Interviewer: A helix of Prp, the ribosomal processing cysteine protease from Bacillota, presents a tyrosine ring to our nanobody.

The target sequence is: MIRVEIYRSGDSHKGFEVTGHAGYDDEGRDIVCAAVSILSYTVLNSLEVVAGINSDDIDWSVDEKTGFMKILLQKTCLESNILFKTFETGIKLLLENYSQYISLDYKEV

The starting nanobody is: QLQLVESGGGLVQAGGSMRLSCAASRNDGIILMGWHRQAPGKQRELVAKIPWSLKKYADSVKGRFTISRDNTKNTVYLQMNSLKVEDTAVYYCAALDFVDGRTYWGQGTQVTVSS

Folding the sequences together gives this model.
Amino acid sequence: MIRVEIYRSGDSHKGFEVTGHAGYDDEGRDIVCAAVSILSYTVLNSLEVVAGINSDDIDWSVDEKTGFMKILLQKTCLESNILFKTFETGIKLLLENYSQYISLDYKEV
Amino acid sequence: QLQLVESGGGLVQAGGSMRLSCAASRNDGIILMGWHRQAPGKQRELVAKIPWSLKKYADSVKGRFTISRDNTKNTVYLQMNSLKVEDTAVYYCAALDFVDGRTYWGQGTQVTVSS
């Protein structure tokens, strides 16, 4: 199961954490893992490439062996909030058909 | 199936420079690329990662090594400057294929730094 935890401070989104593996397909065709991966990496890179946030201000880590990713911003802006809320929307879309493979929770930070 | 081919290793004097290359067998489906290394008697450790444009380095190489990527060729590079004897290791390329959700590894290239 993929576990998604969204970091919030009031109405602001400050990042997210993704852990685990979906277990949807063991034959190297895990579309659930692929969907979460492209969504999470798109947001990670868009913080710099689209939102213009300095890479030194982005606190992130990735461990592909464990399926771990974490992003946390100390300072948020309009653009980062939009990107993190877009991430949340993407996870909610996946939950409509893959809820046995993905969980979504929130953490106040 | 994804194949990774490392090149550019060899022998270099301490203080010298060396550039490693790793080419992926396909042009699509690759998100994260990176370099790890394994010194004799040690566990494999991260050297650098490049998810696309962002970069992260192990503390031991920060300021000396530069990871870069040619996304049109699915090739990742590691420029190693100010090399030290402790940088001696087998260097492994890694890539995440987002289509199958798996990380693939190269066979490794030996880097030997002599004093």
């Amino acid at each position: 199961m993929i576990r998604v935890e969204i970091y919030r401070s009031g109405d602001s989104h400050k990042g997210f954490e993704v852990t685990g593996h979906a277990g949807y397909d063991d034959e190297g065709r895990d579309i659930v893992c692929a969907a979460v991966s492209i969504l999470s990496y798109t947001v990670l890179n868009s913080l710099e490439v689209v939102a213009g946030i300095n890479s030194d201000d982005i606190d992130w880590s990735v461990d592909e062996k464990t399926g771990f990713m974490k992003i946390l911003l100390q300072k948020t802006c309009l653009e980062s909030n939009i990107l993190f809320k877009t991430f949340e929307t993407g996870i909610k879309l996946l939950l409509e058909n893959y809820s046995q493979y993905i969980s979504l929770d929130y953490k106040e930070v | 199936q994804l194949q990774l081919v490392e090149s550019g290793g060899g022998l270099v004097q301490a203080g010298g420079s060396m550039r490693l290359s790793c080419a992926a067998s396909r042009n699509d489906g690759i998100i994260l690329m990176g370099w790890h290394r394994q010194a004799p008697g040690k566990q494999r450790e991260l050297v650098a990662k490049i998810p696309w444009s962002l970069k992260k380095y192990a503390d031991s190489v920060k300021g000396r090594f530069t990871i870069s990527r040619d996304n049109t060729k699915n090739t990742v590079y590691l420029q190693m400057n100010s090399l030290k004897v402790e940088d001696t290791a087998v260097y492994y390329c890694a890539a995440l294929d987002f289509v199958d959700g798996r990380t693939y590894w190269g066979q490794g290239t030996q880097v030997t730094v002599s004093s």

How do they meet?

Designer: That ring is target Tyr41, numbering sequentially along each chain rather than by an antibody scheme. Binder Ile31 and Leu32 from CDR1, Pro51 from CDR2 and Leu96 from CDR3 gather around it. All structures and binding outcomes here are computed, and none has been measured. Each variant alters the template, meaning the best design so far.

Interviewer: What is the net effect of Lys55Ile in the binder?

Designer: A large predicted loss in binding. Lys55 only grazes target Trp60, yet with isoleucine the nanobody has no reliable placement. That faint contact doesn't explain the result.

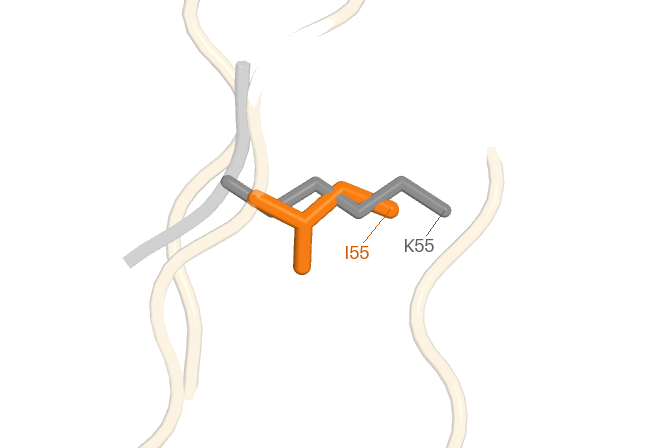
The binder's Lys55Ile substitution, with the old side chain gray and the new one orange; target residues, where drawn in close-ups, are blue. Each close-up shows one of several predicted models, with close polar atoms joined by dashes; the text follows the consensus of the predictions, so the two can differ.

Interviewer: With Leu32Phe, would the binder hold on more firmly?

Designer: No, far less firmly, by prediction. Leu32 fits against target Tyr41 and Glu64, whereas phenylalanine yields no convincing complex. The ring may be too bulky for that space.

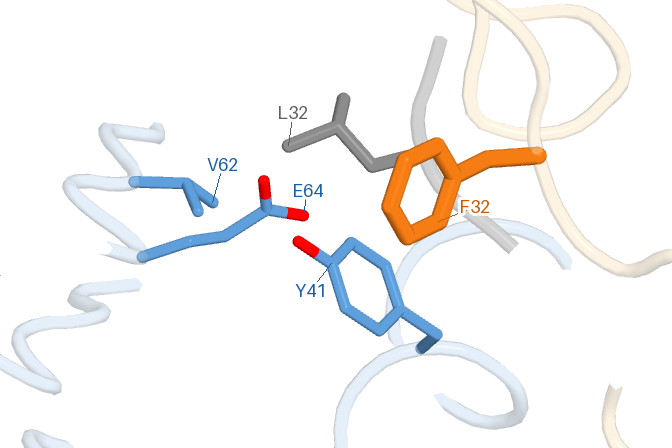
Leu32Phe beside target Tyr41, Val62 and Glu64.

Interviewer: A colleague thinks Ile31Val binds more poorly than the template. Is that so?

Designer: No, predicted binding is comparable. Valine still rests on target Tyr41, suggesting that isoleucine's extra carbon is dispensable. Binder Asp100 also gains a backbone hydrogen bond with target Gly28, but the template stays.

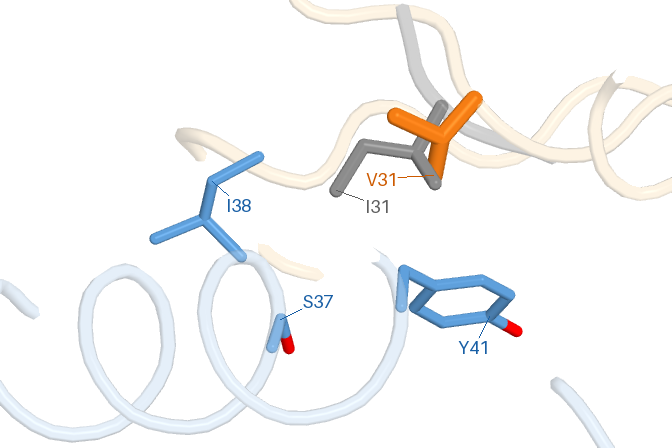
Ile31Val with target Ser37, Ile38 and Tyr41.

Interviewer: Summarise the consequence of Lys56Phe.

Designer: Greatly reduced binding is predicted. Lys56 lies against target Trp60 and hydrogen-bonds to its backbone. A phenylalanine side chain cannot donate that bond, which may be why the variant finds no dependable position.

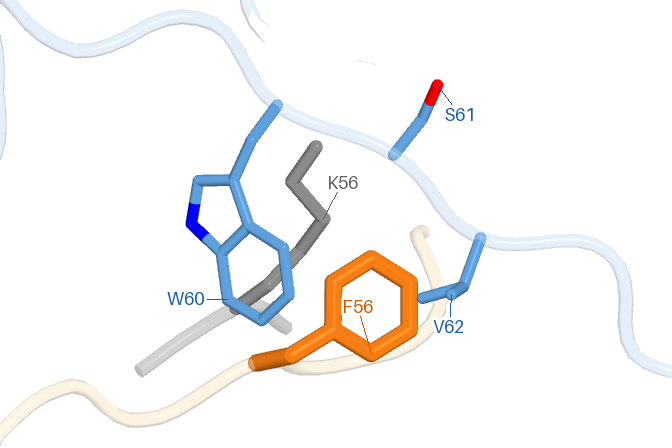
Lys56Phe near target Trp60, Ser61 and Val62.

Interviewer: What happens to affinity with Arg102Ser?

Designer: Predicted affinity holds steady, and the template keeps arginine. Arg102 hydrogen-bonds to the backbone of target Asp26, while serine makes no lasting contact, so that bond appears expendable.

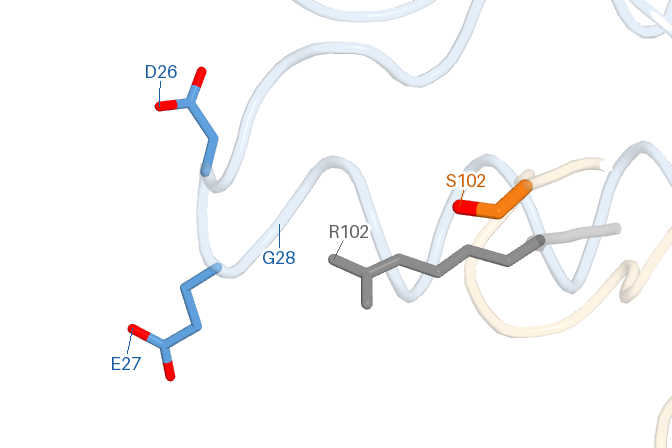
Arg102Ser with target Asp26, Glu27 and Gly28.

Interviewer: What is the net effect of Val99Lys?

Designer: A net loss in computed binding. Val99 brushes target Gly28, Arg29, Asp30 and Ala34, and with lysine the docking becomes uncertain. A long, positive side chain may sit poorly so near Arg29.

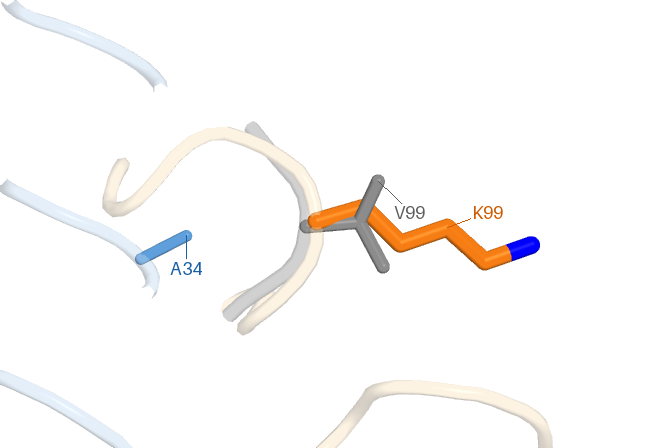
Val99Lys beside target Ala34.

Interviewer: Would Ser53Lys give a firmer hold?

Designer: No, the modelled hold is about as firm, so serine stays. Lysine keeps the backbone hydrogen bond to target Asn45 and trades a hydrogen bond to Glu48 for contact with Val49. Binder Leu54 also slips off target Trp60. These changes may roughly cancel.

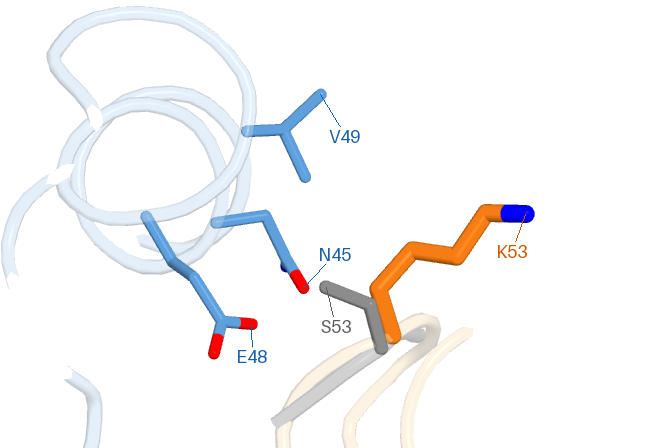
Ser53Lys with target Asn45, Glu48 and Val49.

Interviewer: My colleague expects weaker binding from Arg102Gly. Do you agree?

Designer: Yes, that is the prediction, and no well-defined complex emerges. Serine gives up the bond to target Asp26 without penalty, so the likelier cause is glycine's flexibility loosening CDR3.

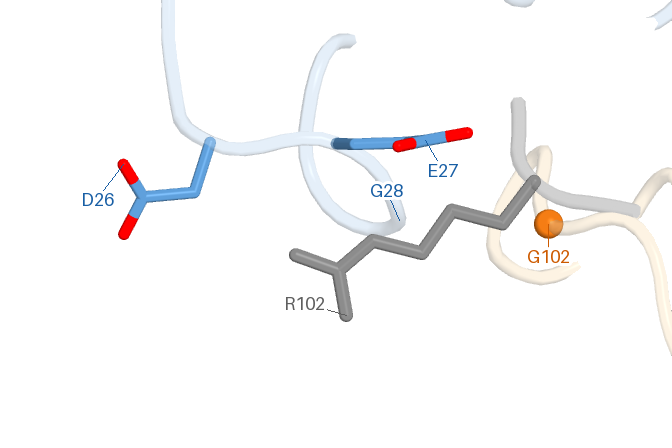
Arg102Gly near target Asp26, Glu27 and Gly28.

Interviewer: Sum up Leu96Phe for me.

Designer: Enhanced binding is predicted, and this becomes the template. Leucine touches target Tyr41, while phenylalanine reaches both Tyr41 and Glu64. The broader ring probably covers this surface better, outweighing the loss of binder Ser53's backbone hydrogen bond to target Asn45.

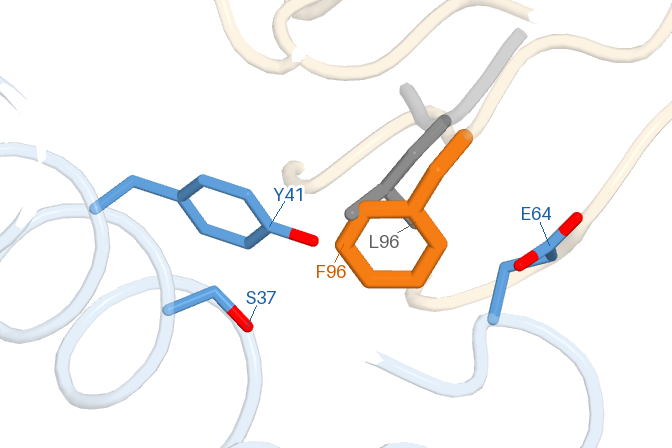
Leu96Phe with target Ser37, Tyr41 and Glu64.

Interviewer: What happens to affinity when Leu32Gly is added?

Designer: Predicted affinity falls. Leu32 now nestles against target Tyr41, Val62 and Glu64, whereas glycine scarcely reaches Tyr41 and Glu64. Binder Ser53 regains its bond to target Asn45, and binder Phe96 meets target Ser37, but these apparently cannot compensate. With phenylalanine also faring poorly here, the space seems suited to leucine's size.

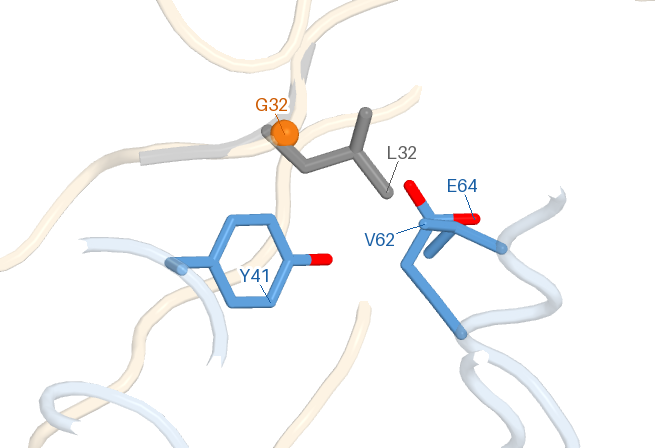
Leu32Gly beside target Tyr41, Val62 and Glu64.

Interviewer: And the net effect of Leu54Gly?

Designer: A large loss in modelled binding. Leu54 sits among target Leu44, Glu48, Ser55 and Trp60. Glycine presumably leaves that partly hydrophobic hollow empty, and the nanobody can no longer be placed with confidence.

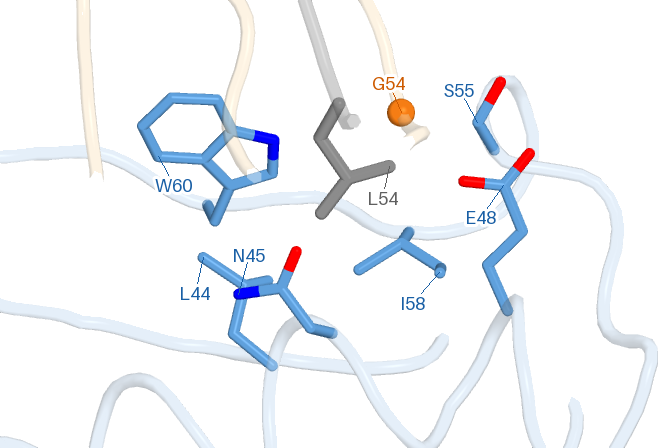
Leu54Gly among target residues including Leu44, Glu48, Ser55 and Trp60.

Interviewer: Would the binder hold more firmly with Gly101Gln?

Designer: Yes, more firmly in the prediction, and the substitution joins Leu96Phe in the template. Glycine has no consistent partner, but glutamine leans on target Cys33 and hydrogen-bonds to Ser37, so its length and amide seem to suit this helix. Binder Lys49 also gains contact with target Trp60, and binder Ser53 recovers its backbone bond to target Asn45.

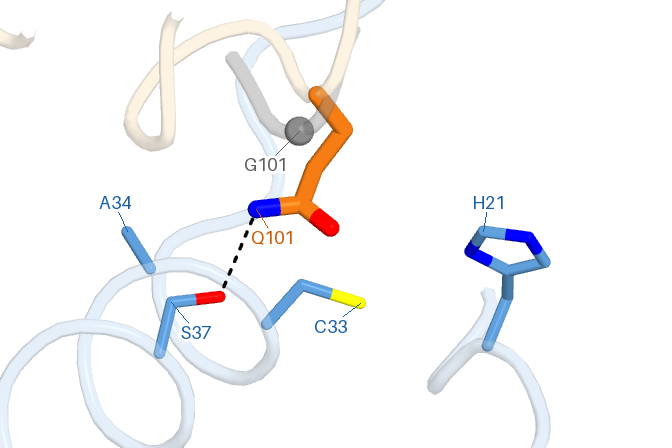
Gly101Gln with target His21, Cys33, Ala34 and Ser37.

Interviewer: My colleague suspects Lys55Thr weakens binding. What is your opinion?

Designer: Computed binding is comparable, so lysine remains. Both residues merely skim target Trp60. Threonine branches like isoleucine but is polar, so polarity may be what this position needs.

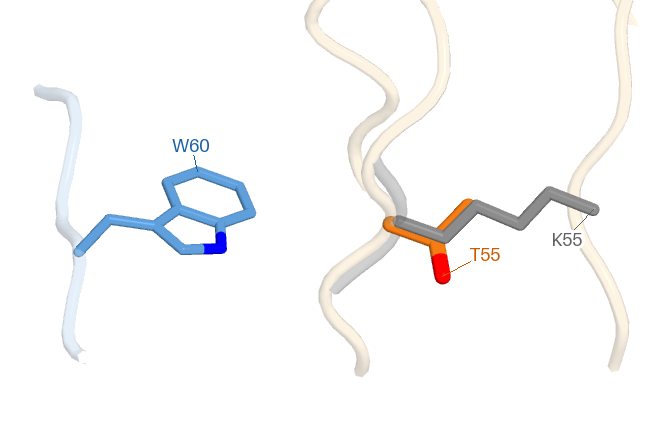
Lys55Thr beside target Trp60.

Interviewer: Summarise what Asp97Ser does.

Designer: It enhances predicted binding and is carried forward. Neither residue has a stable target contact, so the effect looks indirect. Binder Asp28 and Asp100 both gain salt bridges to target Arg29, while binder Phe98 loses contact with target Ser37. Removing the charge may let the loops settle differently.

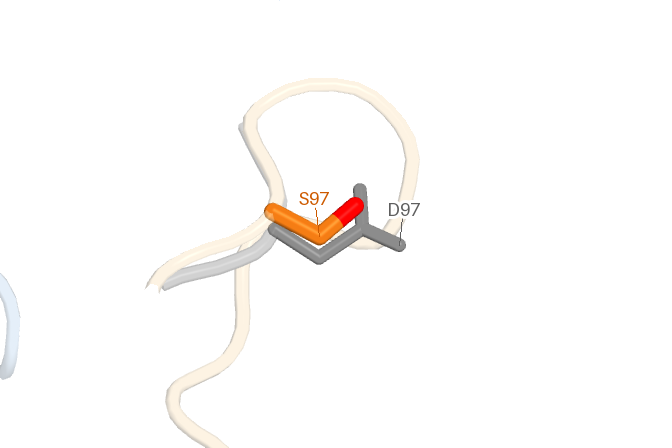
A close-up of Asp97Ser in the binder.

Interviewer: What does Asp100Thr do to affinity?

Designer: Expected affinity holds steady, and aspartate stays. The salt bridge to target Arg29 gives way to a hydrogen bond between the backbones of Thr100 and target Gly28. Binder Asp28 loses its bridge too, and binder Thr103 leaves target Glu64. The bridges therefore seem replaceable, and may not explain the gain from Asp97Ser.

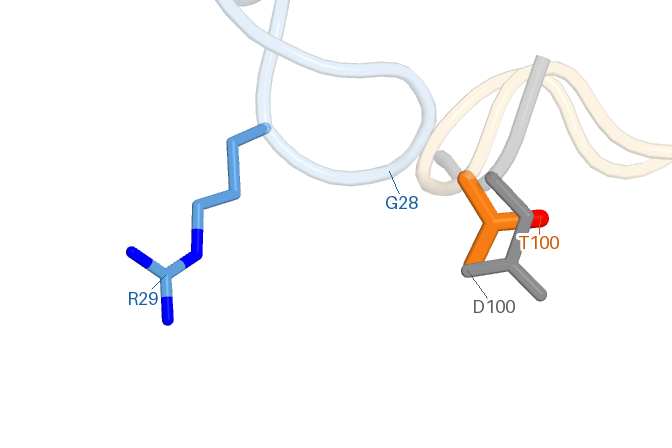
Asp100Thr with target Gly28 and Arg29.

Interviewer: What is the net effect of Lys55Thr now that the template carries Ser97?

Designer: No net effect is predicted, and the template is unchanged. Contact with target Trp60 is again marginal for both residues. Binder Thr103 comes away from target Glu64 at no evident cost.

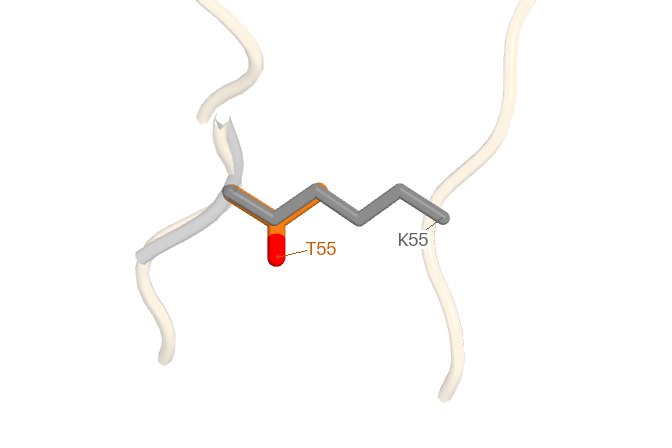
A close-up of Lys55Thr in the binder.

Interviewer: Would Leu54Arg make the hold firmer?

Designer: No, it is predicted to be far less firm. Arginine still touches target Leu44 and Trp60 and adds Ile58, but loses Glu48 and Ser55. Binder Ser53 also loses its hydrogen bond to Glu48. Together with the glycine variant, this suggests the hollow needs a compact hydrophobic side chain, despite the acid nearby.

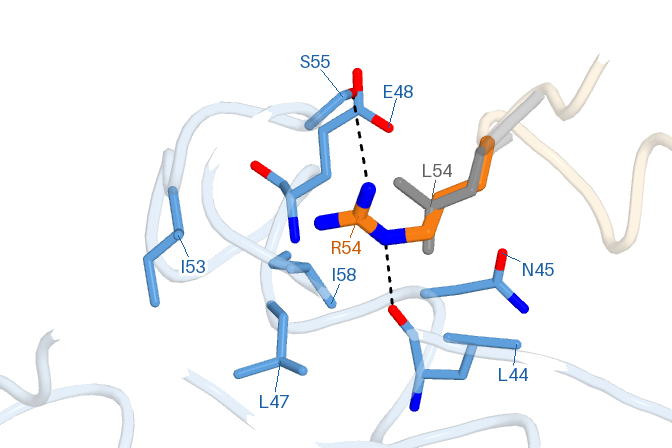
Leu54Arg among target residues including Leu44, Glu48, Ser55 and Ile58.

Interviewer: Which design comes out best overall?

Designer: The one combining Leu96Phe, Asp97Ser and Gly101Gln, all in CDR3. It is predicted to bind far better than the starting nanobody, with a confidently modelled interface.

Its sequence is: QLQLVESGGGLVQAGGSMRLSCAASRNDGIILMGWHRQAPGKQRELVAKIPWSLKKYADSVKGRFTISRDNTKNTVYLQMNSLKVEDTAVYYCAAFSFVDQRTYWGQGTQVTVSS

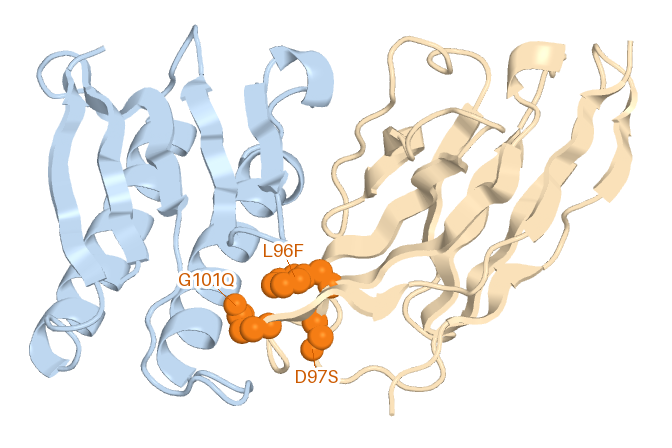
The whole final complex, with the target pale blue, the binder pale orange and the side chains of Phe96, Ser97 and Gln101 as orange spheres.

Interviewer: So what does this target want from a binder?

Designer: The predictions favor well-fitted hydrophobic cover around target Tyr41, with leucine at binder position 32, phenylalanine at 96, and isoleucine or valine at 31. Along the target's strand, they favor binder Leu54 between target Leu44 and Trp60, and binder Lys56 bonding to the Trp60 backbone. Binder Lys49 bonds to target Val62 and Glu64, although no variant tests its importance. In CDR3, they favor glutamine at 101, reaching target Cys33 and Ser37, and serine over aspartate at 97.

They argue against glycine at binder positions 32, 54 and 102, phenylalanine at 32 or 56, isoleucine at 55, and long, positive side chains at 54 or 99. The side-chain bonds at 53, 100 and 102 appear more negotiable, whereas positions 55 and 99 deserve care despite hardly touching the target.